# Redesigning a minibinder against a DUF4384 domain

The target is a DUF4384 domain-containing protein from Hormoscilla sp. GUM202.

Target sequence: MGPVIANNLNMWSPYQDCVRLGSNIRFEVEQGRAGHLLLLEKATSGKVFCLCPSFLAPRPYLRDGKTVLPQEGSPFKSFKITGNIRIEQIVAVMREKLPPLNWIPQPDKQPLQLQKDHLRQLLQYLEGRSEYQVLYTEYTVTA

Starting binder: QKFLKNFLIAMQFLLNIYLWLLEEEKKKKKKDKDEEEEEEEEEEKREEREAKKAVKLLKKLNKKYQKNQKEPVYLRVRILQ

Predicted complex (target, then binder):
């Protein structure tokens, strides 16, 4: 299953952001309408984390315009890029309200590592709704 | 259009992660279990039905998105260094 996603992205990719190991980065989220952000990141290991909401993004309701993560109030000012060369994959879901799923973390909790039932519930919820935006992007960690 | 393609890529990505996690759980159960197959078969059938439901869900989402054809509200994520 992971190779299927990689196969789709092994061709030329419009997502050509590169980040060197050891760098400190931040994410900039920009949108044309206020709403709540659900932000998920998957590393090559297959682990998926919910970065927003979490203590990295304690105010998941974003105003129109630009917001930087980690947000003010977070214990971190940036994400230090460690580990191996890899592709990090990001999905953002933007909606007036966060999905009413019991696993979505409270803003003062650490990023949740998602399990299969969390993803199933999210997919089922999104199928029943139409008032949301979803964005996929990625960046490459290089040496 | 970029927006339509990105929506489909995002939903396919989420579905693929789900299916991958489901398969990993199957591998762990099979590795740890000896010959008590009847309960394992019933759970595998339930998980297979869930995977088929997820594939059908993606197909429904794809059709719904194509019918609506609305330009999405602007959303972008950038990497700042």
């Amino acid at each position: 299953m992971g190779p299927v996603i990689a196969n789709n992205l092994n061709m030329w990719s419009p997502y050509q952001d590169c980040v060197r190991l050891g760098s400190n980065i931040r994410f900039e989220v920009e949108q044309g309408r206020a709403g709540h952000l659900l932000l998920l990141e998957k590393a090559t290991s297959g682990k998926v984390f919910c970065l927003c909401p979490s203590f990295l993004a304690p105010r998941p309701y974003l105003r129109d315009g630009k917001t930087v993560l980690p947000q003010e109030g977070s214990p971190f000012k940036s994400f230090k890029i460690t580990g191996n060369i890899r592709i990090e994959q990001i999905v953002a879901v933007m909606r007036e309200k966060l999905p009413p799923l019991n696993w979505i973390p409270q803003p003062d909790k650490q990023p949740l590592q998602l399990q299969k039932d969390h993803l199933r519930q999210l997919l089922q919820y999104l199928e029943g709704r139409s008032e949301y935006q979803v964005l996929y992007t990625e960046y490459t960690v290089t040496a | 259009q970029k927006f339509l393609k990105n929506f489909l890529i995002a939903m396919q990505f989420l579905l693929n992660i789900y299916l991958w996690l489901l398969e990993e759980e199957k591998k762990k159960k099979k590795k740890d279990k000896d010959e008590e197959e009847e309960e394992e078969e019933e759970e595998e059938k339930r998980e297979e039905r869930e995977a088929k439901k997820a594939v059908k869900l993606l197909k429904k989402l794809n059709k719904k998105y194509q019918k609506n054809q609305k330009e999405p509200v602007y959303l972008r994520v950038r990497i700042l260094q």

Every structure here, and every gain, loss or lack of change in binding, is computed rather than measured.

1. The starting design is the first baseline, and this variant changes its asparagine 16 to phenylalanine, proline 72 to glutamine and arginine 78 to tyrosine. Asn16 has no steady contact, Pro72 grazes the target's Gln133, and Arg78 makes both a backbone hydrogen bond and a salt bridge with the target's Glu28. The predicted outcome is a large loss of affinity. No reliable bound structure emerges. Losing the salt bridge may contribute, but the three effects cannot be separated.

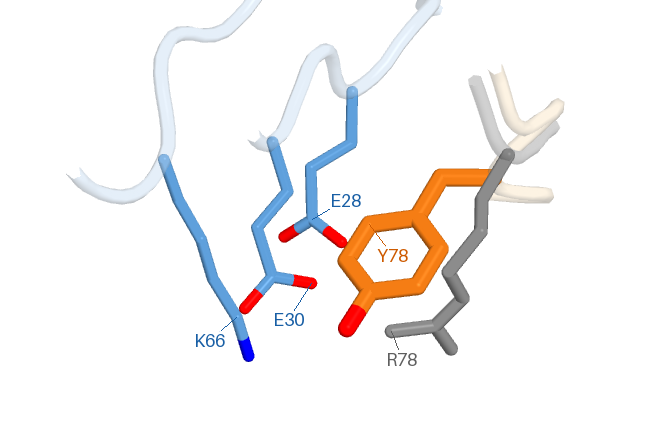
Arginine 78 to tyrosine, overlaid on the earlier pose near Glu28, Glu30 and Lys66, with the old side chain gray, the new one orange and target residues blue. Only one of the repeated predictions is pictured each time, with dashes for its possible hydrogen bonds; some don't hold up in repeat predictions, and the text doesn't count them.

2. Asparagine 6 goes to isoleucine, asparagine 16 to methionine and valine 73 to glutamate. Asn6 hydrogen-bonds to the target's Tyr15 and Tyr136, Asn16 lacks a regular partner, and Val73 rests against the target's Gly32 and Arg33. The variant's predicted affinity decreases. Its placement is uncertain, so the cause is open, although an isoleucine side chain cannot supply asparagine's hydrogen bonds.

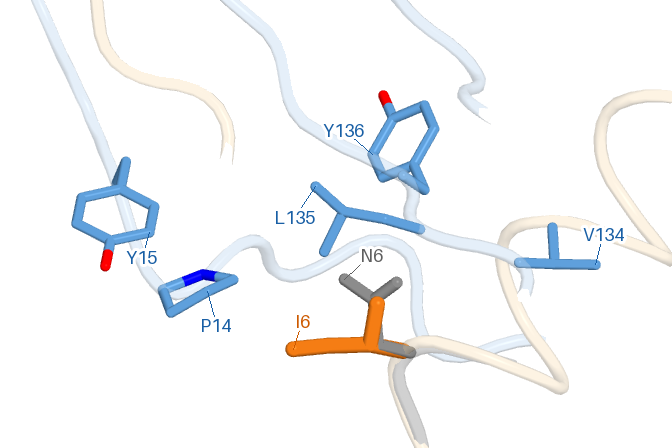
Asparagine 6 to isoleucine, near the target's Tyr15, Leu135 and Tyr136.

3. Tryptophan 20 goes to phenylalanine, arginine 76 to glutamine and leucine 80 to aspartate. Trp20 touches the target's Gly46. Arg76 pairs backbones with the target's Glu30, while Leu80 does so with Arg26 and also leans on Glu28. Modelled binding goes down. There is no dependable pose to inspect, but an aspartate beside the target's Glu28 could bring charge repulsion.

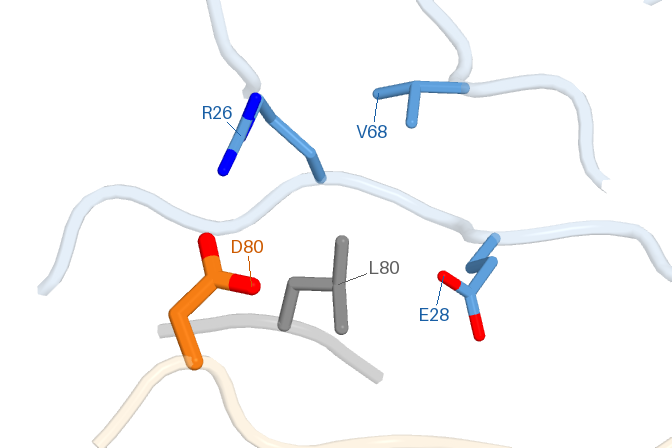
Leucine 80 to aspartate, overlaid on the earlier pose beside the target's Arg26, Glu28 and Val68.

4. Leucine 57, which lies against the target's Glu127 from the binder's second helix, goes to lysine. Applied to the baseline, the mutation is predicted to be about binding-neutral. Lys57 keeps the contact and adds a salt bridge, perhaps worth little because water competes for exposed charges. It is not carried forward.

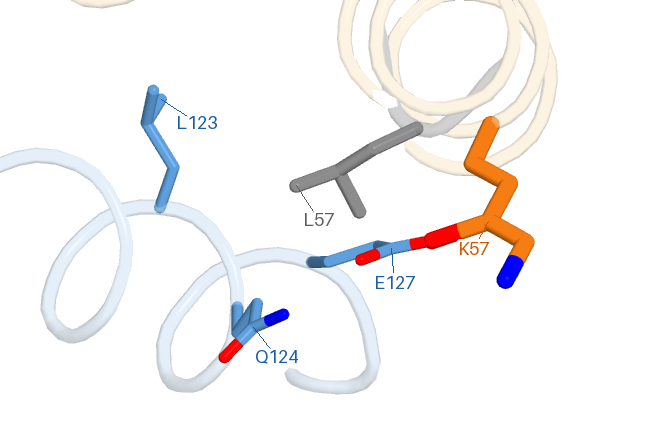
Leucine 57 to lysine, beside the target's Leu123, Gln124 and Glu127.

5. Alanine 10, in the first helix, goes to arginine. The alanine sits against the target's Val134 and Tyr136. Introduced into the baseline, the mutation produces a predicted loss in binding. The model cannot place the binder with confidence, probably because a long, charged side chain does not fit a nonpolar spot suited to a methyl group.

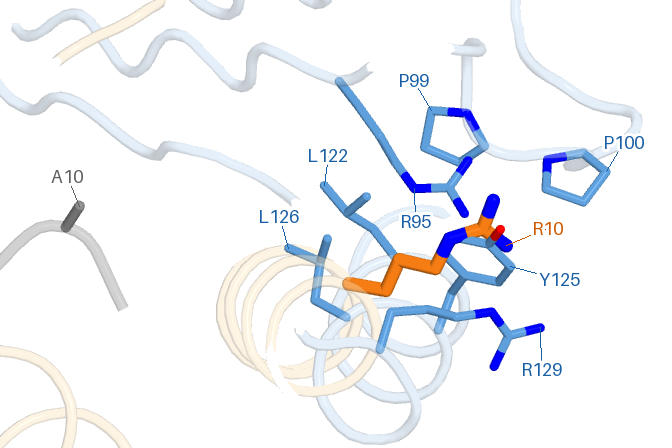
Alanine 10 to arginine, overlaid on the earlier pose, with target residues including Leu122, Tyr125 and Leu126.

6. Leucine 61 goes to lysine and arginine 76 to leucine. Leu61 contacts the target's Glu127, and Arg76 pairs with its Glu30. The prediction is essentially no change in affinity, and the baseline stands. Lys61 trades its packing for a hydrogen bond to the backbone of the target's Gly128. Leu76 keeps the pairing, which uses only main-chain atoms.

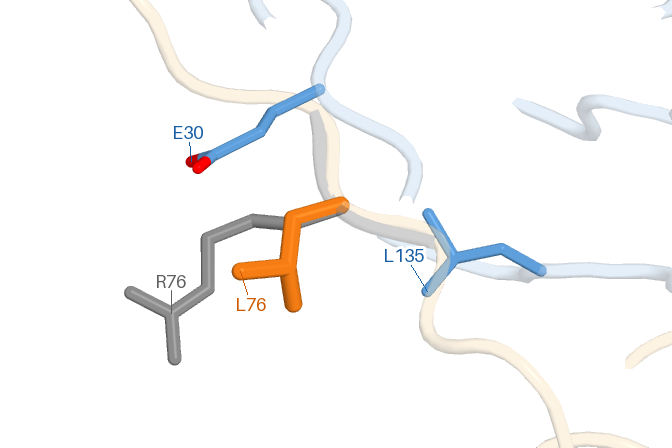
Arginine 76 to leucine, near the target's Glu30 and Leu135.

7. Phenylalanine 13 goes to lysine. Its ring, on the first helix, touches the target's Lys42, Gln89, Val91 and Tyr136. Predicted affinity increases, and this variant becomes the baseline. Lys13 keeps only the Tyr136 contact, and the binder's Asn6 loses some of its own. However, the binder's Ala10, Trp20 and Leu21 now reach the target's Leu135, Lys42 and Val48, respectively. Removing the ring may let the helix settle differently, though the contacts do not fully explain the gain.

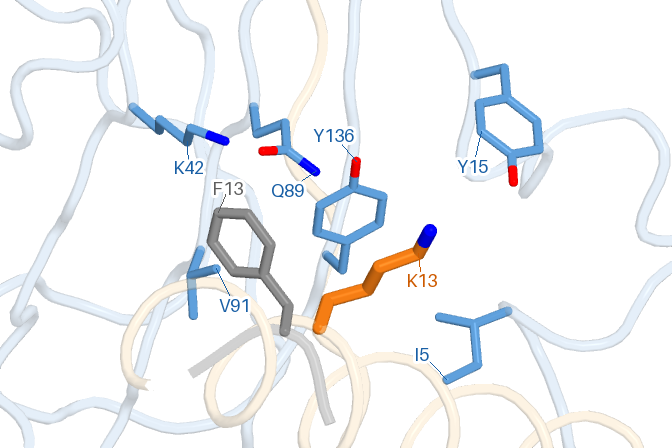
Phenylalanine 13 to lysine, among the target's Lys42, Gln89, Val91 and Tyr136.

8. Lysine 2 goes to arginine and leucine 75 to isoleucine. Lys2 just brushes the target's Leu9, while Leu75, on the binder's strand, meets the target's Met94, Gln133 and Leu135. Computed binding stays put, and neither mutation is kept. Arg2 finds no lasting partner, and Ile75 swaps Gln133 for Gln31, apparently an even trade between similar side chains.

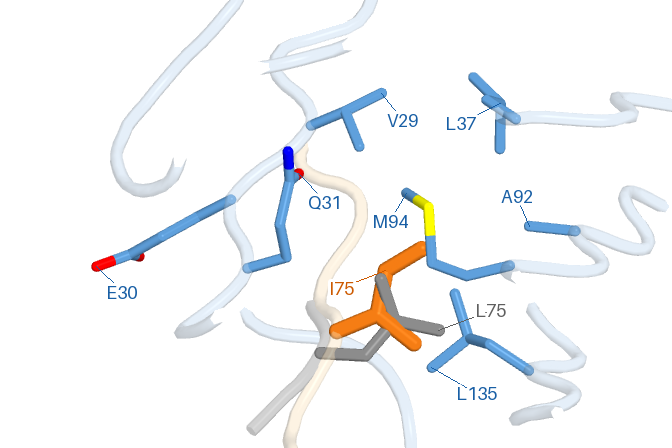
Leucine 75 to isoleucine, near the target's Gln31, Met94 and Leu135.

9. Leucine 61 goes to methionine and arginine 76 to alanine. Leu61 touches the target's Glu127, and Arg76 now lies against the target's Trp12 as well as pairing with Glu30. Applied to the baseline, the pair strongly favors predicted binding, and both are carried forward. Met61 reaches the target's Leu126 in addition to Glu127, and Ala76 preserves the backbone pairing. The binder's Lys64, Tyr65 and Gln69 gain contacts with the target's Gly128, Tyr132 and Ser130. Flexible methionine may seat the second helix better, but neither mutation is tested alone.

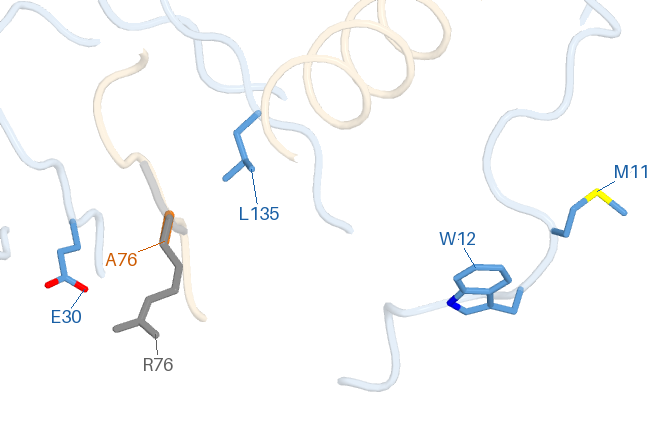
Arginine 76 to alanine, near the target's Trp12, Glu30 and Leu135.

10. Tyrosine 65 goes to phenylalanine. This second-helix residue rests on the target's Ser130 and Tyr132 and hydrogen-bonds to the Tyr132 backbone. The mutation produces a loss in modelled binding. Phe65 holds no steady contact, and the binder's Gln69 loses its bond to the target's Ser130. Only a hydroxyl has been removed, which suggests that it anchors this end of the helix.

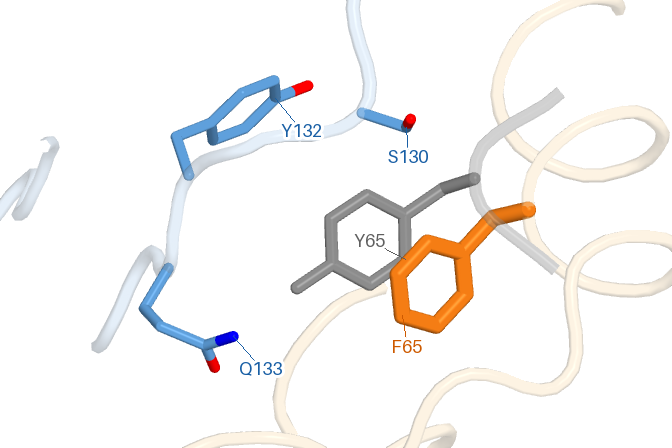
Tyrosine 65 to phenylalanine, beside the target's Ser130, Tyr132 and Gln133.

11. Tryptophan 20 and tyrosine 74 both go to aspartate. Trp20 covers the target's Lys42 and Gly46, while Tyr74 lies on the target's Glu30 and pairs backbones with Gly32. The predicted result is a loss of affinity. Asp20 forms a salt bridge with Lys42 and Asp74 keeps the backbone bond, but the packing of both rings is gone. One new charge pair probably cannot replace that much surface.

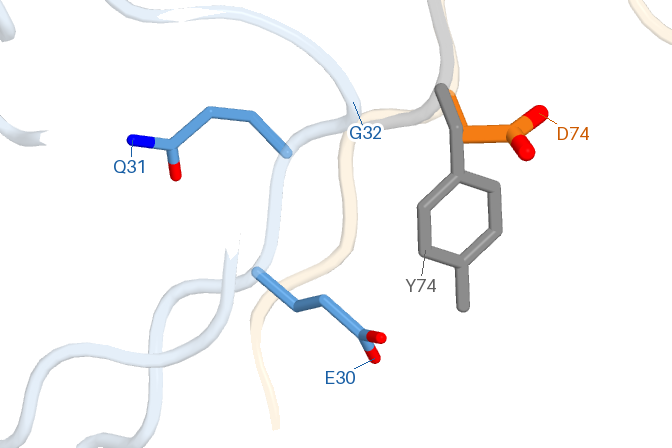
Tyrosine 74 to aspartate, beside the target's Glu30, Gln31 and Gly32.

12. Tyrosine 18 and tyrosine 65 go to phenylalanine, and arginine 78 to isoleucine. Tyr18 spans the target's Lys116, Leu119, Arg120 and Leu123, Tyr65 bonds to the target's Tyr132, and Arg78 has salt bridges to its Glu28 and Glu30. The variant's computed affinity decreases sharply. The binder shifts, with Phe18 keeping all its partners and Phe65 disengaging. Ile78 has no salt bridges and pairs with the target's Arg26 instead of Glu28. A slipped strand may be compounding the cost of Phe65.

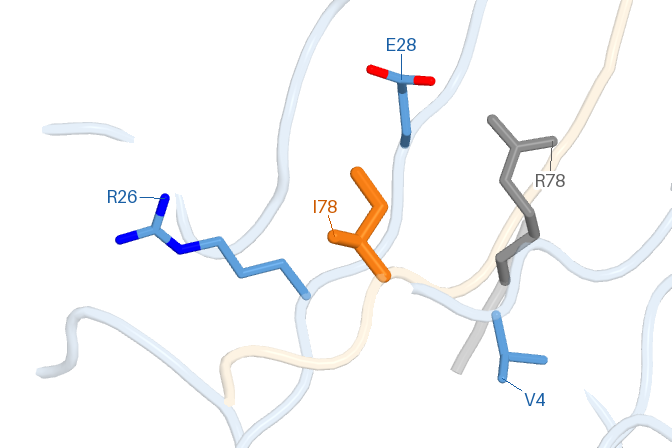
Arginine 78 to isoleucine, with the old binder overlaid on the new pose near the target's Val4, Arg26 and Glu28.

13. Glutamate 25 goes to aspartate and lysine 64 to asparagine. Glu25 forms a salt bridge with the target's Lys116, and Lys64 touches its Gly128. Predicted binding holds about level, so the baseline is unchanged. Asp25 keeps the bridge, suggesting that either acid can serve. Asn64 adds a hydrogen bond to the backbone of the target's Arg129, with no evident net benefit.

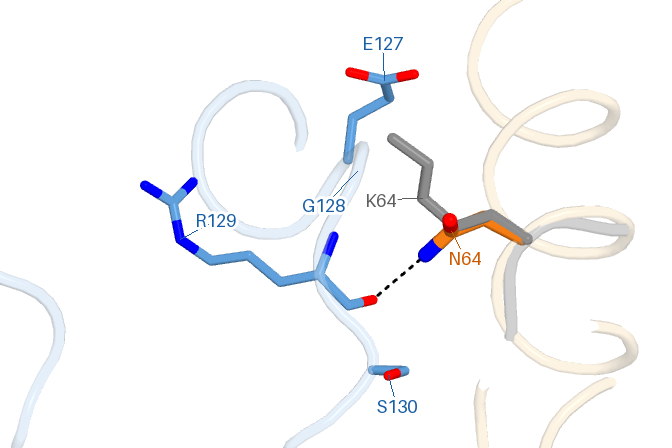
Lysine 64 to asparagine, along the target's Glu127, Gly128, Arg129 and Ser130.

14. Tyrosine 65 goes to phenylalanine and isoleucine 79 to serine. Tyr65 contacts the target's Ser130 and Tyr132, while Ile79, on the strand, nestles among the target's Ile25, Phe27 and Tyr139. Applied to the baseline, the pair strongly disfavors modelled binding. The pose moves, Phe65 lands on the target's Gln133, and Ser79 makes only glancing contacts. Serine is probably too small and polar for that hydrophobic cluster, though Phe65 carries its own penalty.

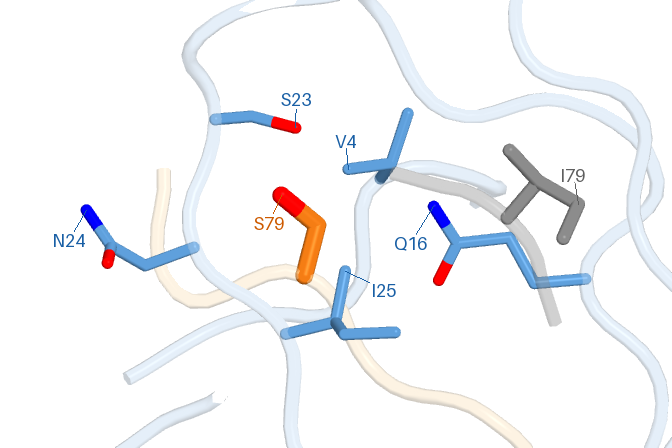
Isoleucine 79 to serine, with the old binder overlaid on the new pose near the target's Ser23, Asn24 and Ile25.

15. Isoleucine 79 goes to threonine, with no other mutation. The isoleucine again starts against the target's Ile25, Phe27 and Tyr139. Introduced into the baseline, the change produces a large predicted loss in binding. The binder shifts, and Thr79 only skims the target. Threonine is branched like isoleucine, so branching alone seems insufficient, and the site likely needs nonpolar bulk.

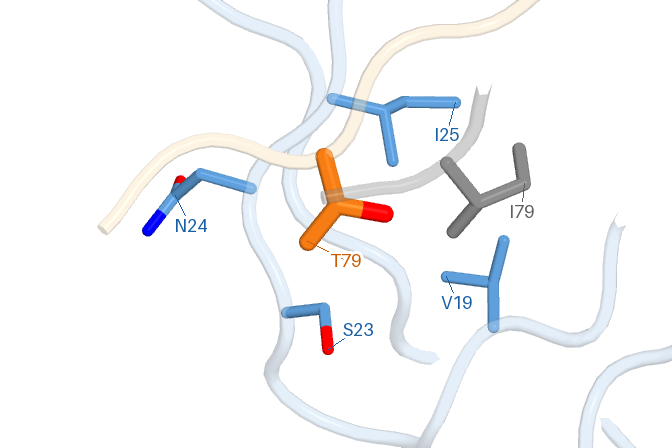
Isoleucine 79 to threonine, with the old binder overlaid on the new pose near the target's Val19, Ser23, Asn24 and Ile25.

16. Methionine 11 goes to serine, lysine 64 to asparagine and leucine 75 to isoleucine. On the target, Met11 touches Tyr132 and Val134, Lys64 touches Gly128, and Leu75 meets Met94 and Gln133 through Leu135. The predicted outcome is a gain of affinity, and all three are kept. Ser11 hardly reaches the target, Asn64 bonds to the Arg129 backbone, and Ile75 sits against Gln31 and Met94. The binder's Leu14 gains the target's Leu122, and its Glu50 bridges to Lys116. Shrinking residue 11 may let the helices resettle, but no variant isolates it.

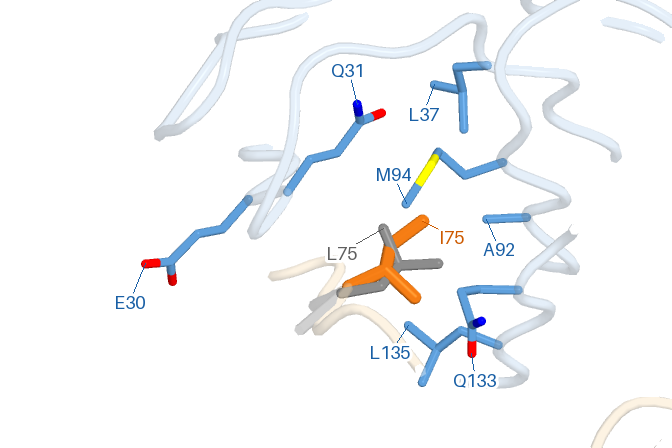
Leucine 75 to isoleucine, among the target's Gln31, Met94, Gln133 and Leu135.

That last variant is the best overall, with predicted binding far better than the start and a confidently modelled interface. It carries Ser11, Lys13, Met61, Asn64, Ile75 and Ala76.

Final binder: QKFLKNFLIASQKLLNIYLWLLEEEKKKKKKDKDEEEEEEEEEEKREEREAKKAVKLLKKMNKNYQKNQKEPVYIAVRILQ

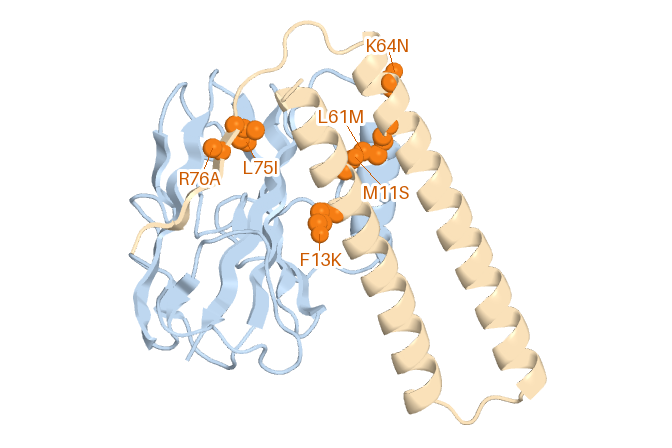
The whole final complex, with the target pale blue, the binder pale orange and side chains that differ from the start as orange spheres.

The predictions favor a binder that lays two helices and a strand against this target. The strand pairs backbones with the target's Arg26, Glu28 and Glu30. It needs a sizeable hydrophobic residue at binder position 79, where serine and threonine fare badly. Arg78 complements the two glutamates and looks worth keeping, though it is never changed alone, while position 76 can be as small as alanine.

On the binder's first helix, the predictions favor a small residue at 10 and lysine over phenylalanine at 13. The binder's Leu14, Tyr18 and Leu21 cover the target helix around Leu119, and an acid at 25 meets the target's Lys116. On the second helix, the best design has methionine at 61 against the target's Leu126, and position 65 prefers tyrosine with its hydroxyl. Avoid arginine at 10, and be wary of trading the rings at 20 and 74 for acids. In these models, a new salt bridge does not by itself mean tighter binding.